# Mutations in an antibody Fv against Paenibacillus thioredoxin

Target, thioredoxin from Paenibacillus: MAIQHATDQNFNQLVQGNGVTVVNFWASWCGPCRMYAPILEAFANEAEGKVSVIKVNVDENPVTSAQYSIMSIPSTLIFQNSTLKYKETGILPARTLRTLVTGEAE

Starting Fv, numbered sequentially along each chain: VH: QVQLVQSGAEVKKPGASVKVSCKGSGYTFTDFLFHWVRQAPGQRLEWIGEIYPKTGVARYNQKFKGRVTLTVDISASTAYMELSSLRSEDTAVYYCARPEDRGAAMGIWGQGTLVTVSS VL: DVVMTQSPLSLPVTPGEPASISCRSSQSVVEEDGKDLLNWYLQKPGQSPQLLIYGASKRFSGVPDRFSGSGSGTDFTLKISRVEAEDVGVYYCMQYFSAPGTFGQGTKVEIK

Predicted complex (target, then binder):
């Protein structure tokens, strides 16, 4: 399991490069975020070595949150080869996460 | 303004199922978790599970081990809890609850539904 | 499961006197950002539970300032600076850091 916690200082570096990066914007006070966390952890474990999963705490990282217009949490952003491909709010089922990281359109 | 109104008391025999409803009013199109909590006579509160209505994702206290199912009907603004294979130990008041915002704290509670399981 | 242990389980009080309720968790309920995911509820006789304190120390809307929460990590306290007759009932702490969310045994506060 390799979920990394990004900061305003390192976020852009963490999403740059080749491959797929899944980003979760969250806060500790957020009930749905707490429900989503084990789904993301299980996904990160099954995708180890293939997909990077990072988390951004919105209370601690306002610059990154503003950069991507995060208006609701939890939010999931998916970067492919440094390009933002998907932005989705709410709790995503594991099936949806798998579909989005393969690049298949729904 | 926001109210949670639950279905009425139920009397069931061991082995049966019960489905308790929780209708929200004053409800808007926001995504709030619905929680279910029960309290057997003289016992502590016990969390049963929660459901996220927008996607239907739910999680459960494993103590109930597949006997509980949470669902929602968004168009009816109603959450449901179904408990199967009832035993006398399931006699309790069942509550639905939700937060006022996207927080985790249960600020709004239904009135409770007494479920009695007896032969 | 995180076990929540309250003390005392029964608390007879004289109106106007302070009351203090302890809650200990079997593991830390503090998140990486330092926020404690610990709530306090009151269940008055014949009523549904009502939220008093969230985040260990923040009073919920409409809760009188005689109620205060403190503590961090594994040790938490609810204090009532001057108990009133309307404060009788059973007080529960609850953690929501780890699923399943779990409640303490309850502390029954009564007028003696």
């Amino acid at each position: 399991m390799a979920i990394q916690h990004a900061t305003d200082q390192n976020f852009n570096q963490l999403v740059q490069g080749n491959g797929v990066t899944v980003v979760n914007f969250w806060a500790s006070w957020c009930g749905p975020c707490r429900m989503y966390a084990p789904i993301l952890e299980a996904f990160a474990n099954e995708a180890e070595g293939k997909v990077s999963v990072i988390k951004v705490n919105v209370d601690e990282n306002p610059v990154t949150s503003a950069q991507y217009s995060i208006m609701s949490i939890p939010s999931t952003l998916i970067f492919q080869n440094s390009t933002l491909k998907y932005k989705e709010t709410g709790i995503l089922p594991a099936r949806t996460l798998r579909t989005l990281v393969t690049g298949e359109a729904e | 303004q926001v109210q949670l109104v639950q279905s009425g008391a139920e009397v069931k025999k061991p082995g049966a199922s019960v489905k308790v409803s929780c209708k929200g009013s004053g409800y808007t199109f926001t995504d709030f978790l619905f929680h279910w909590v029960r309290q057997a006579p003289g016992q502590r509160l016990e969390w049963i599970g929660e459901i996220y209505p927008k996607t239907g994702v739910a999680r459960y206290n494993q103590k109930f081990k597949g006997r509980v199912t949470l669902t929602v009907d968004i168009s009816a603004s109603t959450a449901y809890m179904e408990l199967s294979s009832l035993r006398s130990e399931d006699t309790a008041v069942y509550y639905c609850a939700r937060p006022e915002d996207r927080g985790a704290a249960m600020g709004i509670w239904g009135q409770g539904t007494l479920v009695t399981v007896s032969s | 499961d995180v076990v929540m242990t309250q003390s005392p389980l029964s608390l007879p009080v004289t109106p106007g006197e302070p009351a203090s309720i302890s809650c200990r968790s079997s593991q830390s309920v503090v998140e990486e950002d330092g926020k404690d995911l610990l709530n306090w509820y009151l269940q008055k006789p014949g009523q549904s539970p009502q939220l008093l304190i969230y985040g260990a120390s923040k009073r919920f809307s409409g809760v009188p300032d005689r109620f205060s929460g403190s503590g961090s990590g594994t040790d938490f306290t609810l204090k009532i600076s001057r108990v009133e007759a309307e404060d009788v009932g059973v007080y529960y702490c609850m953690q929501y850091f780890s699923a399943p969310g779990t409640f303490g045994q309850g502390t029954k506060v009564e007028i003696k």

None of these binders has been made or tested, so all structures and binding effects are predictions.

## Heavy p.Ala104Gly / light p.Glu31Ala

One would expect this variant to bind far more weakly than the starting design. Light Glu31 originally rests against target Trp26 and Ser28 and forms a salt bridge with target Arg34, while heavy Ala104 shares a backbone hydrogen bond with target Trp29.

The variant has no reliably predicted binding mode. Alanine cannot keep the salt bridge, and glycine may loosen CDR-H3, so either mutation could be responsible.

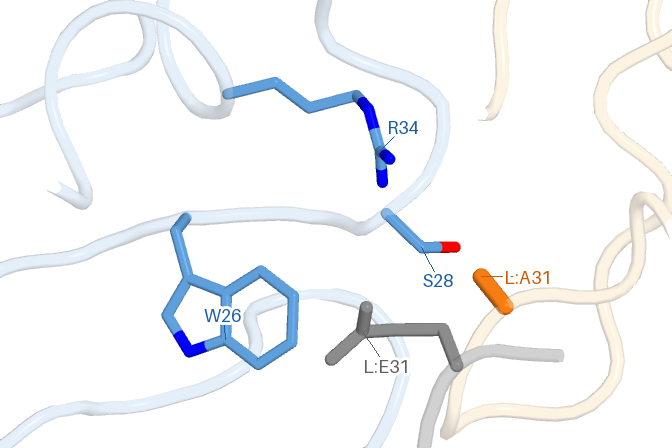
Light p.Glu31Ala beside target Trp26, Ser28 and Arg34, with the old side chain gray, the new one orange and target residues blue. These views use one predicted model apiece and draw its polar contacts as dashes; the discussion ignores those that don't recur across predictions.

## Heavy p.Leu33Ile / heavy p.Tyr52Trp

Relative to the starting design, this pair makes a much poorer predicted binder. Heavy Leu33 covers target Gly31, Pro32 and Met35, and heavy Tyr52 lies against target Pro32, Gly90 and Ile91.

Isoleucine branches closer to the backbone and tryptophan is larger, which might upset the shared packing around target Pro32. The modelled complex is too uncertain to implicate either one.

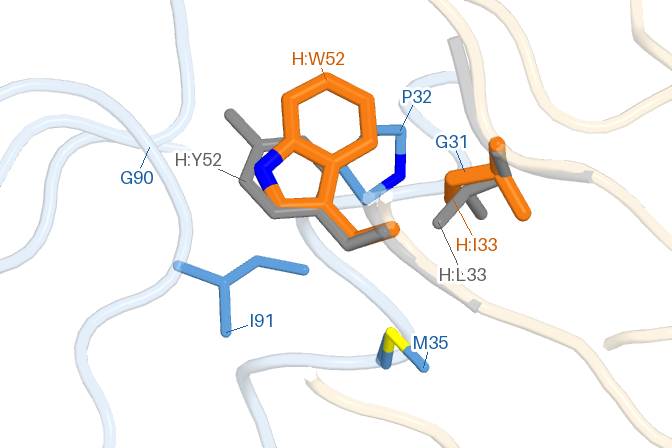
Heavy p.Leu33Ile / heavy p.Tyr52Trp overlaid on the earlier pose, with target Gly31, Pro32, Met35, Gly90 and Ile91.

## Heavy p.Gly103Trp / light p.Glu31Tyr / light p.Asp33His

This variant gives a large loss of predicted affinity. Light Glu31 supplies the salt bridge to target Arg34, light Asp33 hydrogen-bonds to target Ser28 and Asn57, and heavy Gly103 just grazes target Trp29 and Gly31.

No dependable new contacts emerge. Replacing two acids and a glycine with rings plausibly sacrifices polar interactions while crowding the interface.

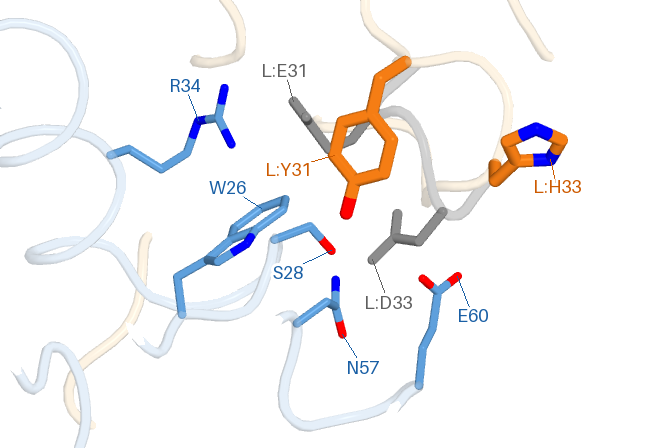
Light p.Glu31Tyr / light p.Asp33His overlaid on the earlier pose, with target Trp26, Ser28, Arg34, Asn57 and Glu60.

## Heavy p.Tyr52Trp / light p.Lys35Val

The binder with these mutations is a far stronger predicted hit than the starting design. Heavy Trp52 covers target Pro32, Gly90 and Ile91 as tyrosine does, and its broader ring may suit that nonpolar patch better. Light Val35 keeps lysine's contact with target Ser28, gives up the salt bridge to target Asp59 and reaches target Trp29.

Elsewhere, heavy Lys54 gains a salt bridge to target Glu88 and heavy Gly103 a backbone hydrogen bond to target Gly31, although light Glu32 loses its hydrogen bond to target His5. Both mutations carry forward. Since tryptophan is acceptable here, heavy p.Leu33Ile becomes the likelier culprit in the earlier pair.

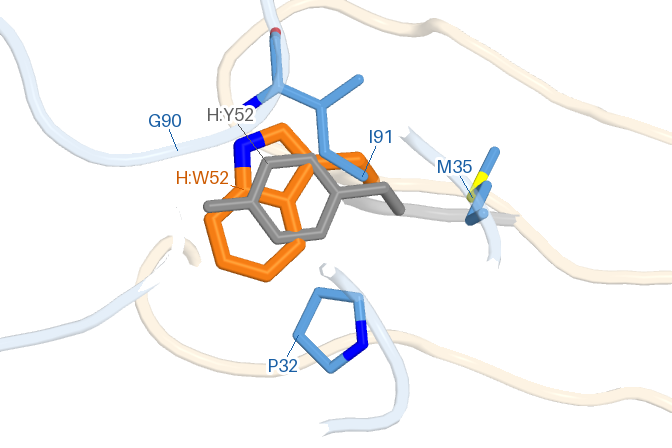
Heavy p.Tyr52Trp with target Pro32, Met35, Gly90 and Ile91.

## Heavy p.Ala58Gly / light p.Glu31Lys / light p.Tyr96Arg

This variant is predicted to lose much of the affinity of the best design so far. Beforehand, light Glu31 pairs with target Arg34, light Tyr96 lies against target Gly31 and Arg34, and heavy Ala58 only brushes target Met35.

The new complex is unresolved, but two added positive charges near target Arg34 make repulsion a reasonable guess.

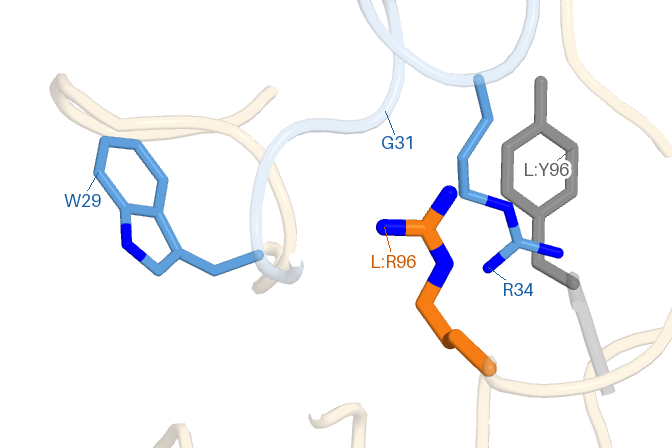
Light p.Tyr96Arg with target Trp29, Gly31 and Arg34.

## Heavy p.Trp52Tyr / light p.Tyr96Ile

One would expect much weaker binding from this variant than from the best design so far. It shrinks the heavy-chain ring over target Pro32, Gly90 and Ile91 and removes the light-chain ring beside target Gly31 and Arg34. Losing packing surface in both places may be too costly, though there is no trustworthy structure to confirm that.

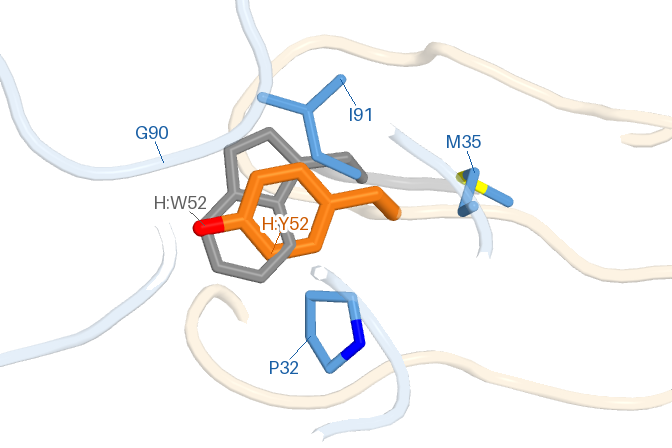
Heavy p.Trp52Tyr with target Pro32, Met35, Gly90 and Ile91.

## Light p.Tyr96Ile / light p.Phe97Ala

Relative to the best design so far, these mutations make a far poorer predicted binder. Light Ile96 retains the backbone hydrogen bond to target Arg34 but loses tyrosine's packing against target Gly31 and Arg34. Light Ala97 makes no lasting contact, whereas the Phe97 backbone bonds to that same arginine.

The heavy Lys54 salt bridge and heavy Gly103 hydrogen bond also disappear. Removing both rings may leave CDR-L3 poorly supported.

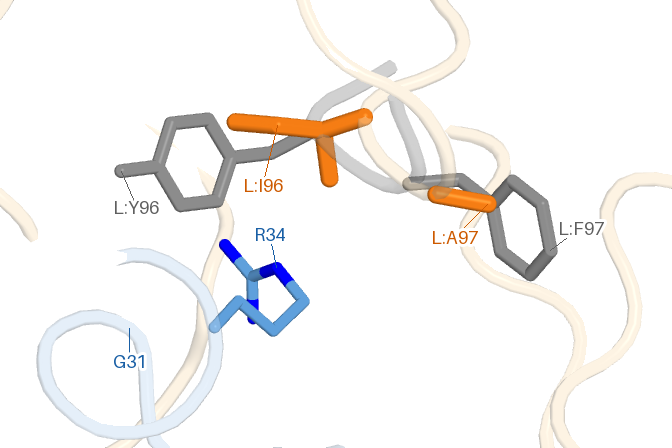
Light p.Tyr96Ile / light p.Phe97Ala with target Gly31 and Arg34.

## Heavy p.Trp52Tyr / heavy p.Lys54Pro / light p.Tyr96Ile

The outcome here is a large predicted affinity loss. Besides giving up the heavy Trp52 ring at target Pro32 and the light Tyr96 ring at target Arg34, the variant removes the lysine paired with target Glu88.

It cannot be placed on the target with confidence. Proline might distort CDR-H2, but the other two mutations already fare badly without it.

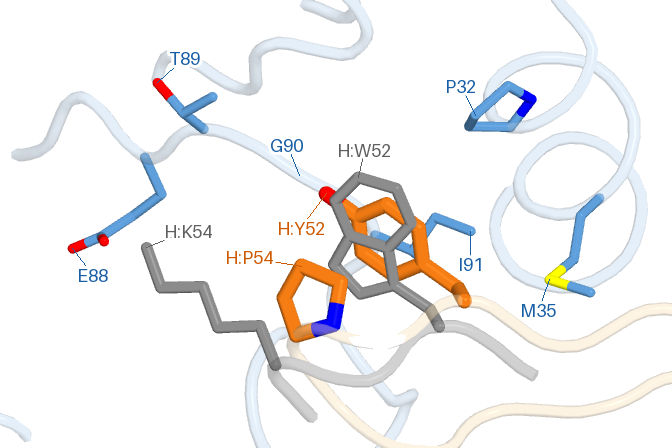
Heavy p.Trp52Tyr / heavy p.Lys54Pro with target Pro32, Met35, Glu88, Thr89, Gly90 and Ile91.

## Heavy p.Gly103Lys / light p.Phe97Leu

This binder is a much weaker predicted hit than the best design so far. Both original residues make hydrogen bonds through their backbones, heavy Gly103 to target Gly31 and light Phe97 to target Arg34.

New side chains could disturb such bonds by reshaping a loop, but without a credible complex the contacts cannot explain the loss.

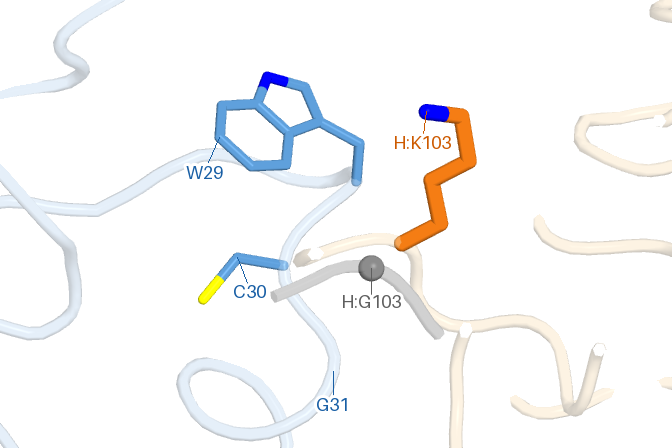
Heavy p.Gly103Lys with target Trp29, Cys30 and Gly31.

## Heavy p.Thr55Gln / heavy p.Pro99Glu / light p.Tyr96Ile

This variant is predicted to gain affinity over the best design so far. Heavy Pro99 has no stable target contact, whereas Glu99 forms a salt bridge with target Arg34. Heavy Gln55 keeps threonine's hydrogen bond to the target Ile91 backbone and packs against target Gly90 and Ile91 instead of Pro93. Light Ile96 holds on to target Arg34 but leaves Gly31.

The binder also shifts, bringing heavy Arg102 against target Trp29 and breaking the heavy Lys54 salt bridge to target Glu88. The new charge pair is an appealing explanation, though nothing isolates it. All three mutations carry forward, including light p.Tyr96Ile, previously seen only in losing combinations.

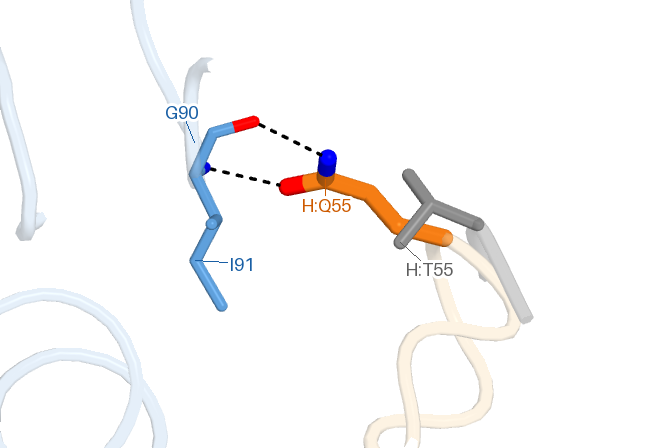
Heavy p.Thr55Gln with target Gly90 and Ile91, the old binder overlaid on the new pose.

## Heavy p.Leu33Gln / light p.Asp33Gly

One would expect this variant to bind far less tightly than the best design so far. Heavy Gln33 still meets target Gly31 and Pro32 but lacks leucine's contact with target Met35. Light Gly33 loses aspartate's hydrogen bonds to target Ser28 and Asn57.

Heavy Glu50 gains a salt bridge to target Arg34, but positively charged heavy Arg59 also comes close to that arginine. The lost contacts and possible repulsion seem to outweigh the gain.

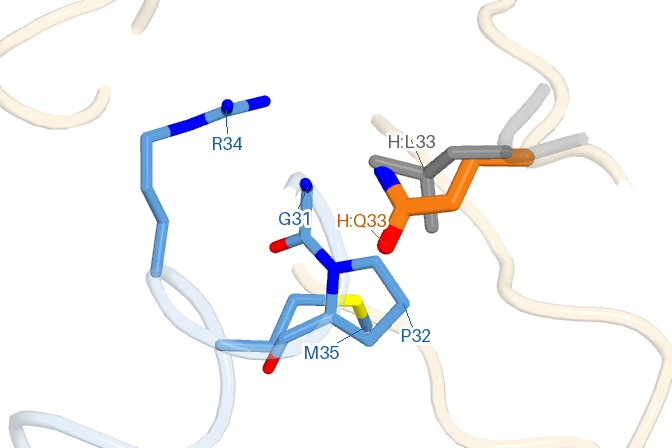
Heavy p.Leu33Gln with target Gly31, Pro32, Arg34 and Met35.

## Heavy p.Glu50Val / light p.Asp33Thr

Relative to the best design so far, this pair yields a much poorer predicted binder. Heavy Val50 touches target Met35 just as glutamate does. Light Thr33 trades the hydrogen bonds to target Ser28 and Asn57 for packing against target Trp26 and Glu60.

Light Ile96 also slips off target Arg34. A new salt bridge from light Glu32 to target Lys55 apparently cannot compensate.

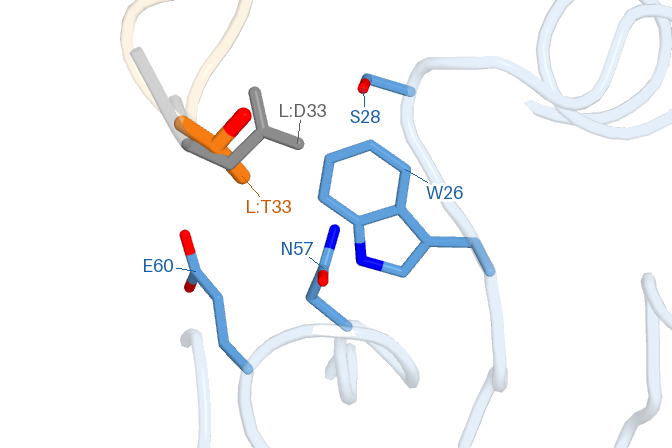
Light p.Asp33Thr with target Trp26, Ser28, Asn57 and Glu60.

## Heavy p.Glu50His / light p.Glu32Arg

This variant brings a loss of predicted affinity. Heavy residue 50 contacts target Met35 and light residue 32 contacts target His5 both before and after, so the contacts do not explain it. Removing two acids and adding a base may be electrostatically unfavorable.

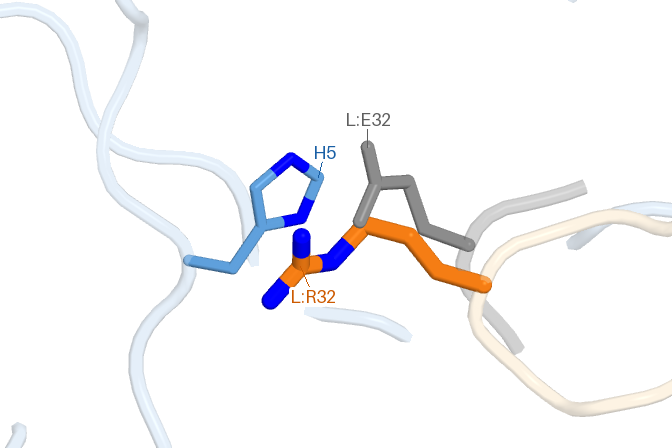
Light p.Glu32Arg with target His5.

## Heavy p.Leu33Glu / heavy p.Gln55Tyr

The binder carrying this pair is a far weaker predicted hit than the best design so far. Glutamate puts a charge where heavy Leu33 covers nonpolar target Gly31, Pro32 and Met35. Tyrosine puts a rigid ring where heavy Gln55 bonds to the target Ile91 backbone. Either could be a mismatch, but the variant's placement is too doubtful to tell.

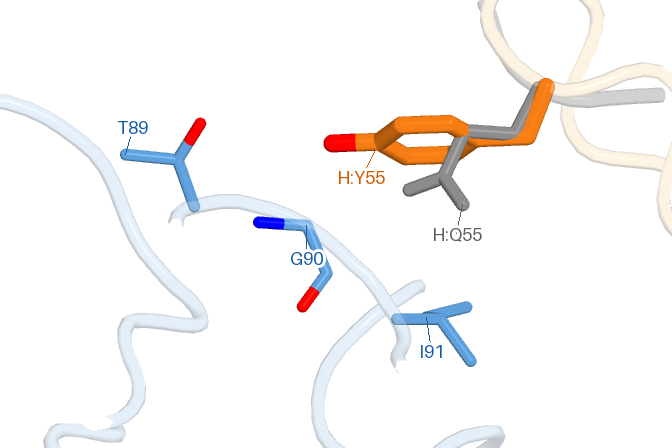
Heavy p.Gln55Tyr overlaid on the earlier pose, with target Thr89, Gly90 and Ile91.

## Heavy p.Arg59Lys / heavy p.Ala104Val / light p.Glu32Gln

This variant is expected to lose a great deal of affinity. Heavy Val104 presses against target Trp29 and Arg34, which alanine only skims. Light Gln32 adds target Trp26 to the existing His5 contact, and heavy Lys59 stays on target Met35.

Heavy Glu50 even gains a salt bridge to target Arg34, so the contacts offer no clear cause. Valine may strain a spot that suits a smaller residue.

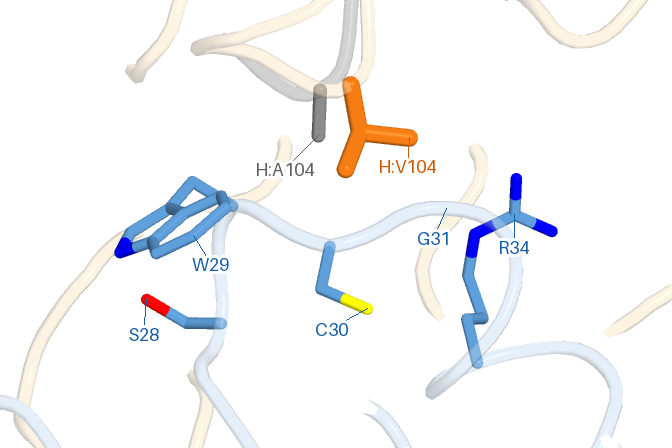
Heavy p.Ala104Val with target Ser28, Trp29, Cys30, Gly31 and Arg34.

## Heavy p.Gly103Lys / light p.Val35Lys

One would expect this variant to bind more tightly than the best design so far. Light Lys35 exchanges valine's packing against target Ser28 for a restored salt bridge to target Asp59. Heavy Lys103, like glycine, hardly reaches target Trp29.

The salt bridge is the likelier contributor, which would also suggest that heavy Trp52 drives the earlier gain it shares with light Val35. Neither effect is isolated, and both lysines carry forward.

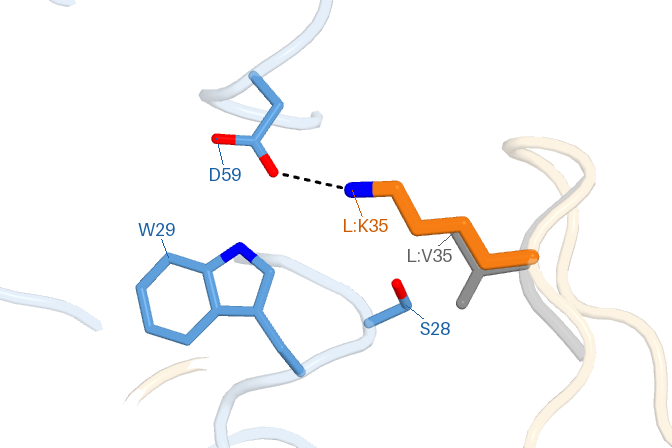
Light p.Val35Lys with target Ser28, Trp29 and Asp59.

## Heavy p.Arg102Phe / light p.Asp33Phe

Relative to the best design so far, the two phenylalanines make a poorer predicted binder. Heavy Phe102 preserves the contact with target Trp29. Light Phe33 spreads across target His5, Trp26, Asn57 and Glu60 but cannot hydrogen-bond to target Ser28 and Asn57.

Heavy Trp52 also loses target Gly90 and Ile91, so the added packing probably fails to repay what is lost.

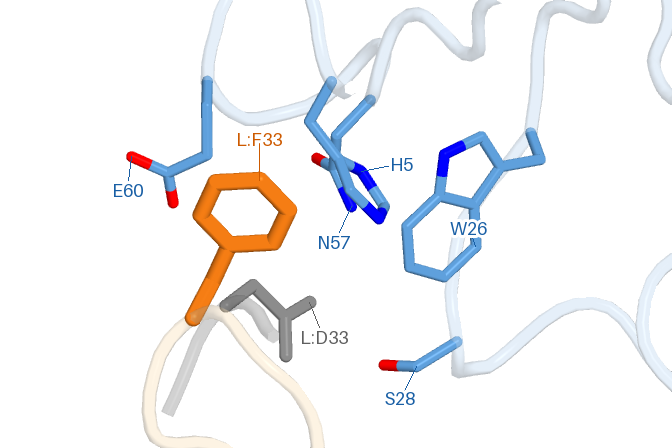
Light p.Asp33Phe with target His5, Trp26, Ser28, Asn57 and Glu60.

## Heavy p.Arg102Ile / light p.Glu32Asn / light p.Asp33Tyr

This variant shows a steep drop in predicted affinity. Heavy Ile102 stays against target Trp29, but light Asn32 lets go of target His5. Light Tyr33 merely leans on target Asn57, without aspartate's hydrogen bonds.

Heavy Trp52 picks up target Met35 while losing Gly90 and Ile91, suggesting a worse fit across both chains.

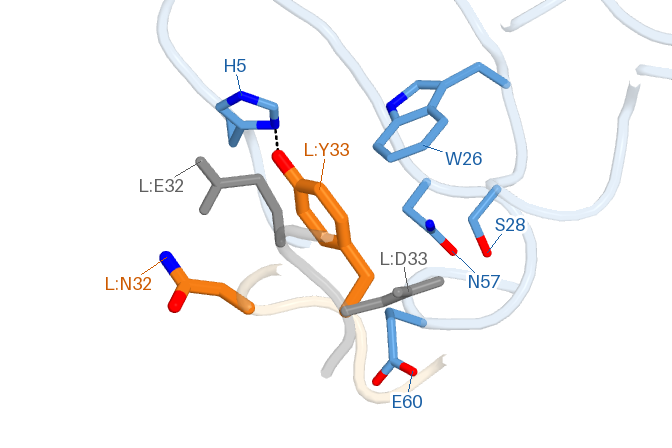
Light p.Glu32Asn / light p.Asp33Tyr with target His5, Trp26, Ser28, Asn57 and Glu60.

## The best design and what this target wants

The best design overall is the start plus heavy p.Tyr52Trp / heavy p.Thr55Gln / heavy p.Pro99Glu / heavy p.Gly103Lys / light p.Tyr96Ile, with light Lys35 back in place. Its interface is modelled with confidence, and its predicted binding is far stronger than that of the start.

Its sequence: VH: QVQLVQSGAEVKKPGASVKVSCKGSGYTFTDFLFHWVRQAPGQRLEWIGEIWPKQGVARYNQKFKGRVTLTVDISASTAYMELSSLRSEDTAVYYCAREEDRKAAMGIWGQGTLVTVSS VL: DVVMTQSPLSLPVTPGEPASISCRSSQSVVEEDGKDLLNWYLQKPGQSPQLLIYGASKRFSGVPDRFSGSGSGTDFTLKISRVEAEDVGVYYCMQIFSAPGTFGQGTKVEIK

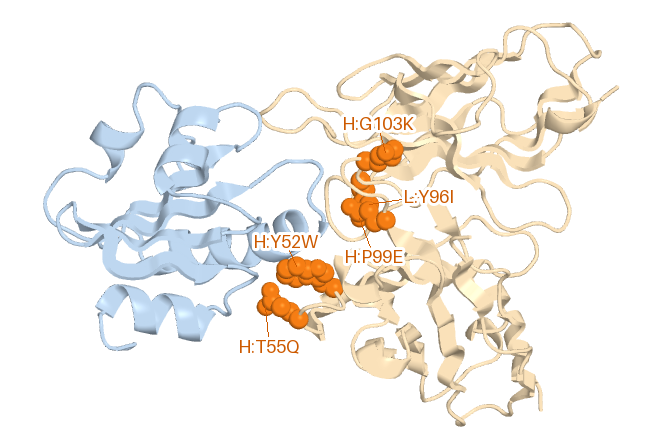
The whole final complex, with the target pale blue, the binder pale orange and side chains that differ from the start as orange spheres.

The predictions favor nonpolar cover for target Gly31, Pro32, Met35, Gly90 and Ile91. That means leucine at heavy 33 and a broad aromatic at heavy 52, with heavy Glu50, Val57 and Arg59 around target Met35. Heavy 55 suits a polar side chain that can bond to the target Ile91 backbone.

Around that patch, they favor matched polar partners: an acid at heavy 99 for target Arg34, lysine at light 35 for target Asp59, and aspartate at light 33 for target Ser28 and Asn57. Heavy Arg102 and the small Ala104 pack against target Trp29, light Glu31 against target Trp26 and Ser28, light Glu32 against target His5, and light Ile96 against target Arg34.

They disfavor positive charge near target Arg34, polar replacements for heavy Leu33, and loss of the acids at light 31 to 33. Variants that replace light Phe97 or heavy Ala104 also fare badly. Because every variant combines mutations, each of these preferences is an inference and may depend on the surrounding residues.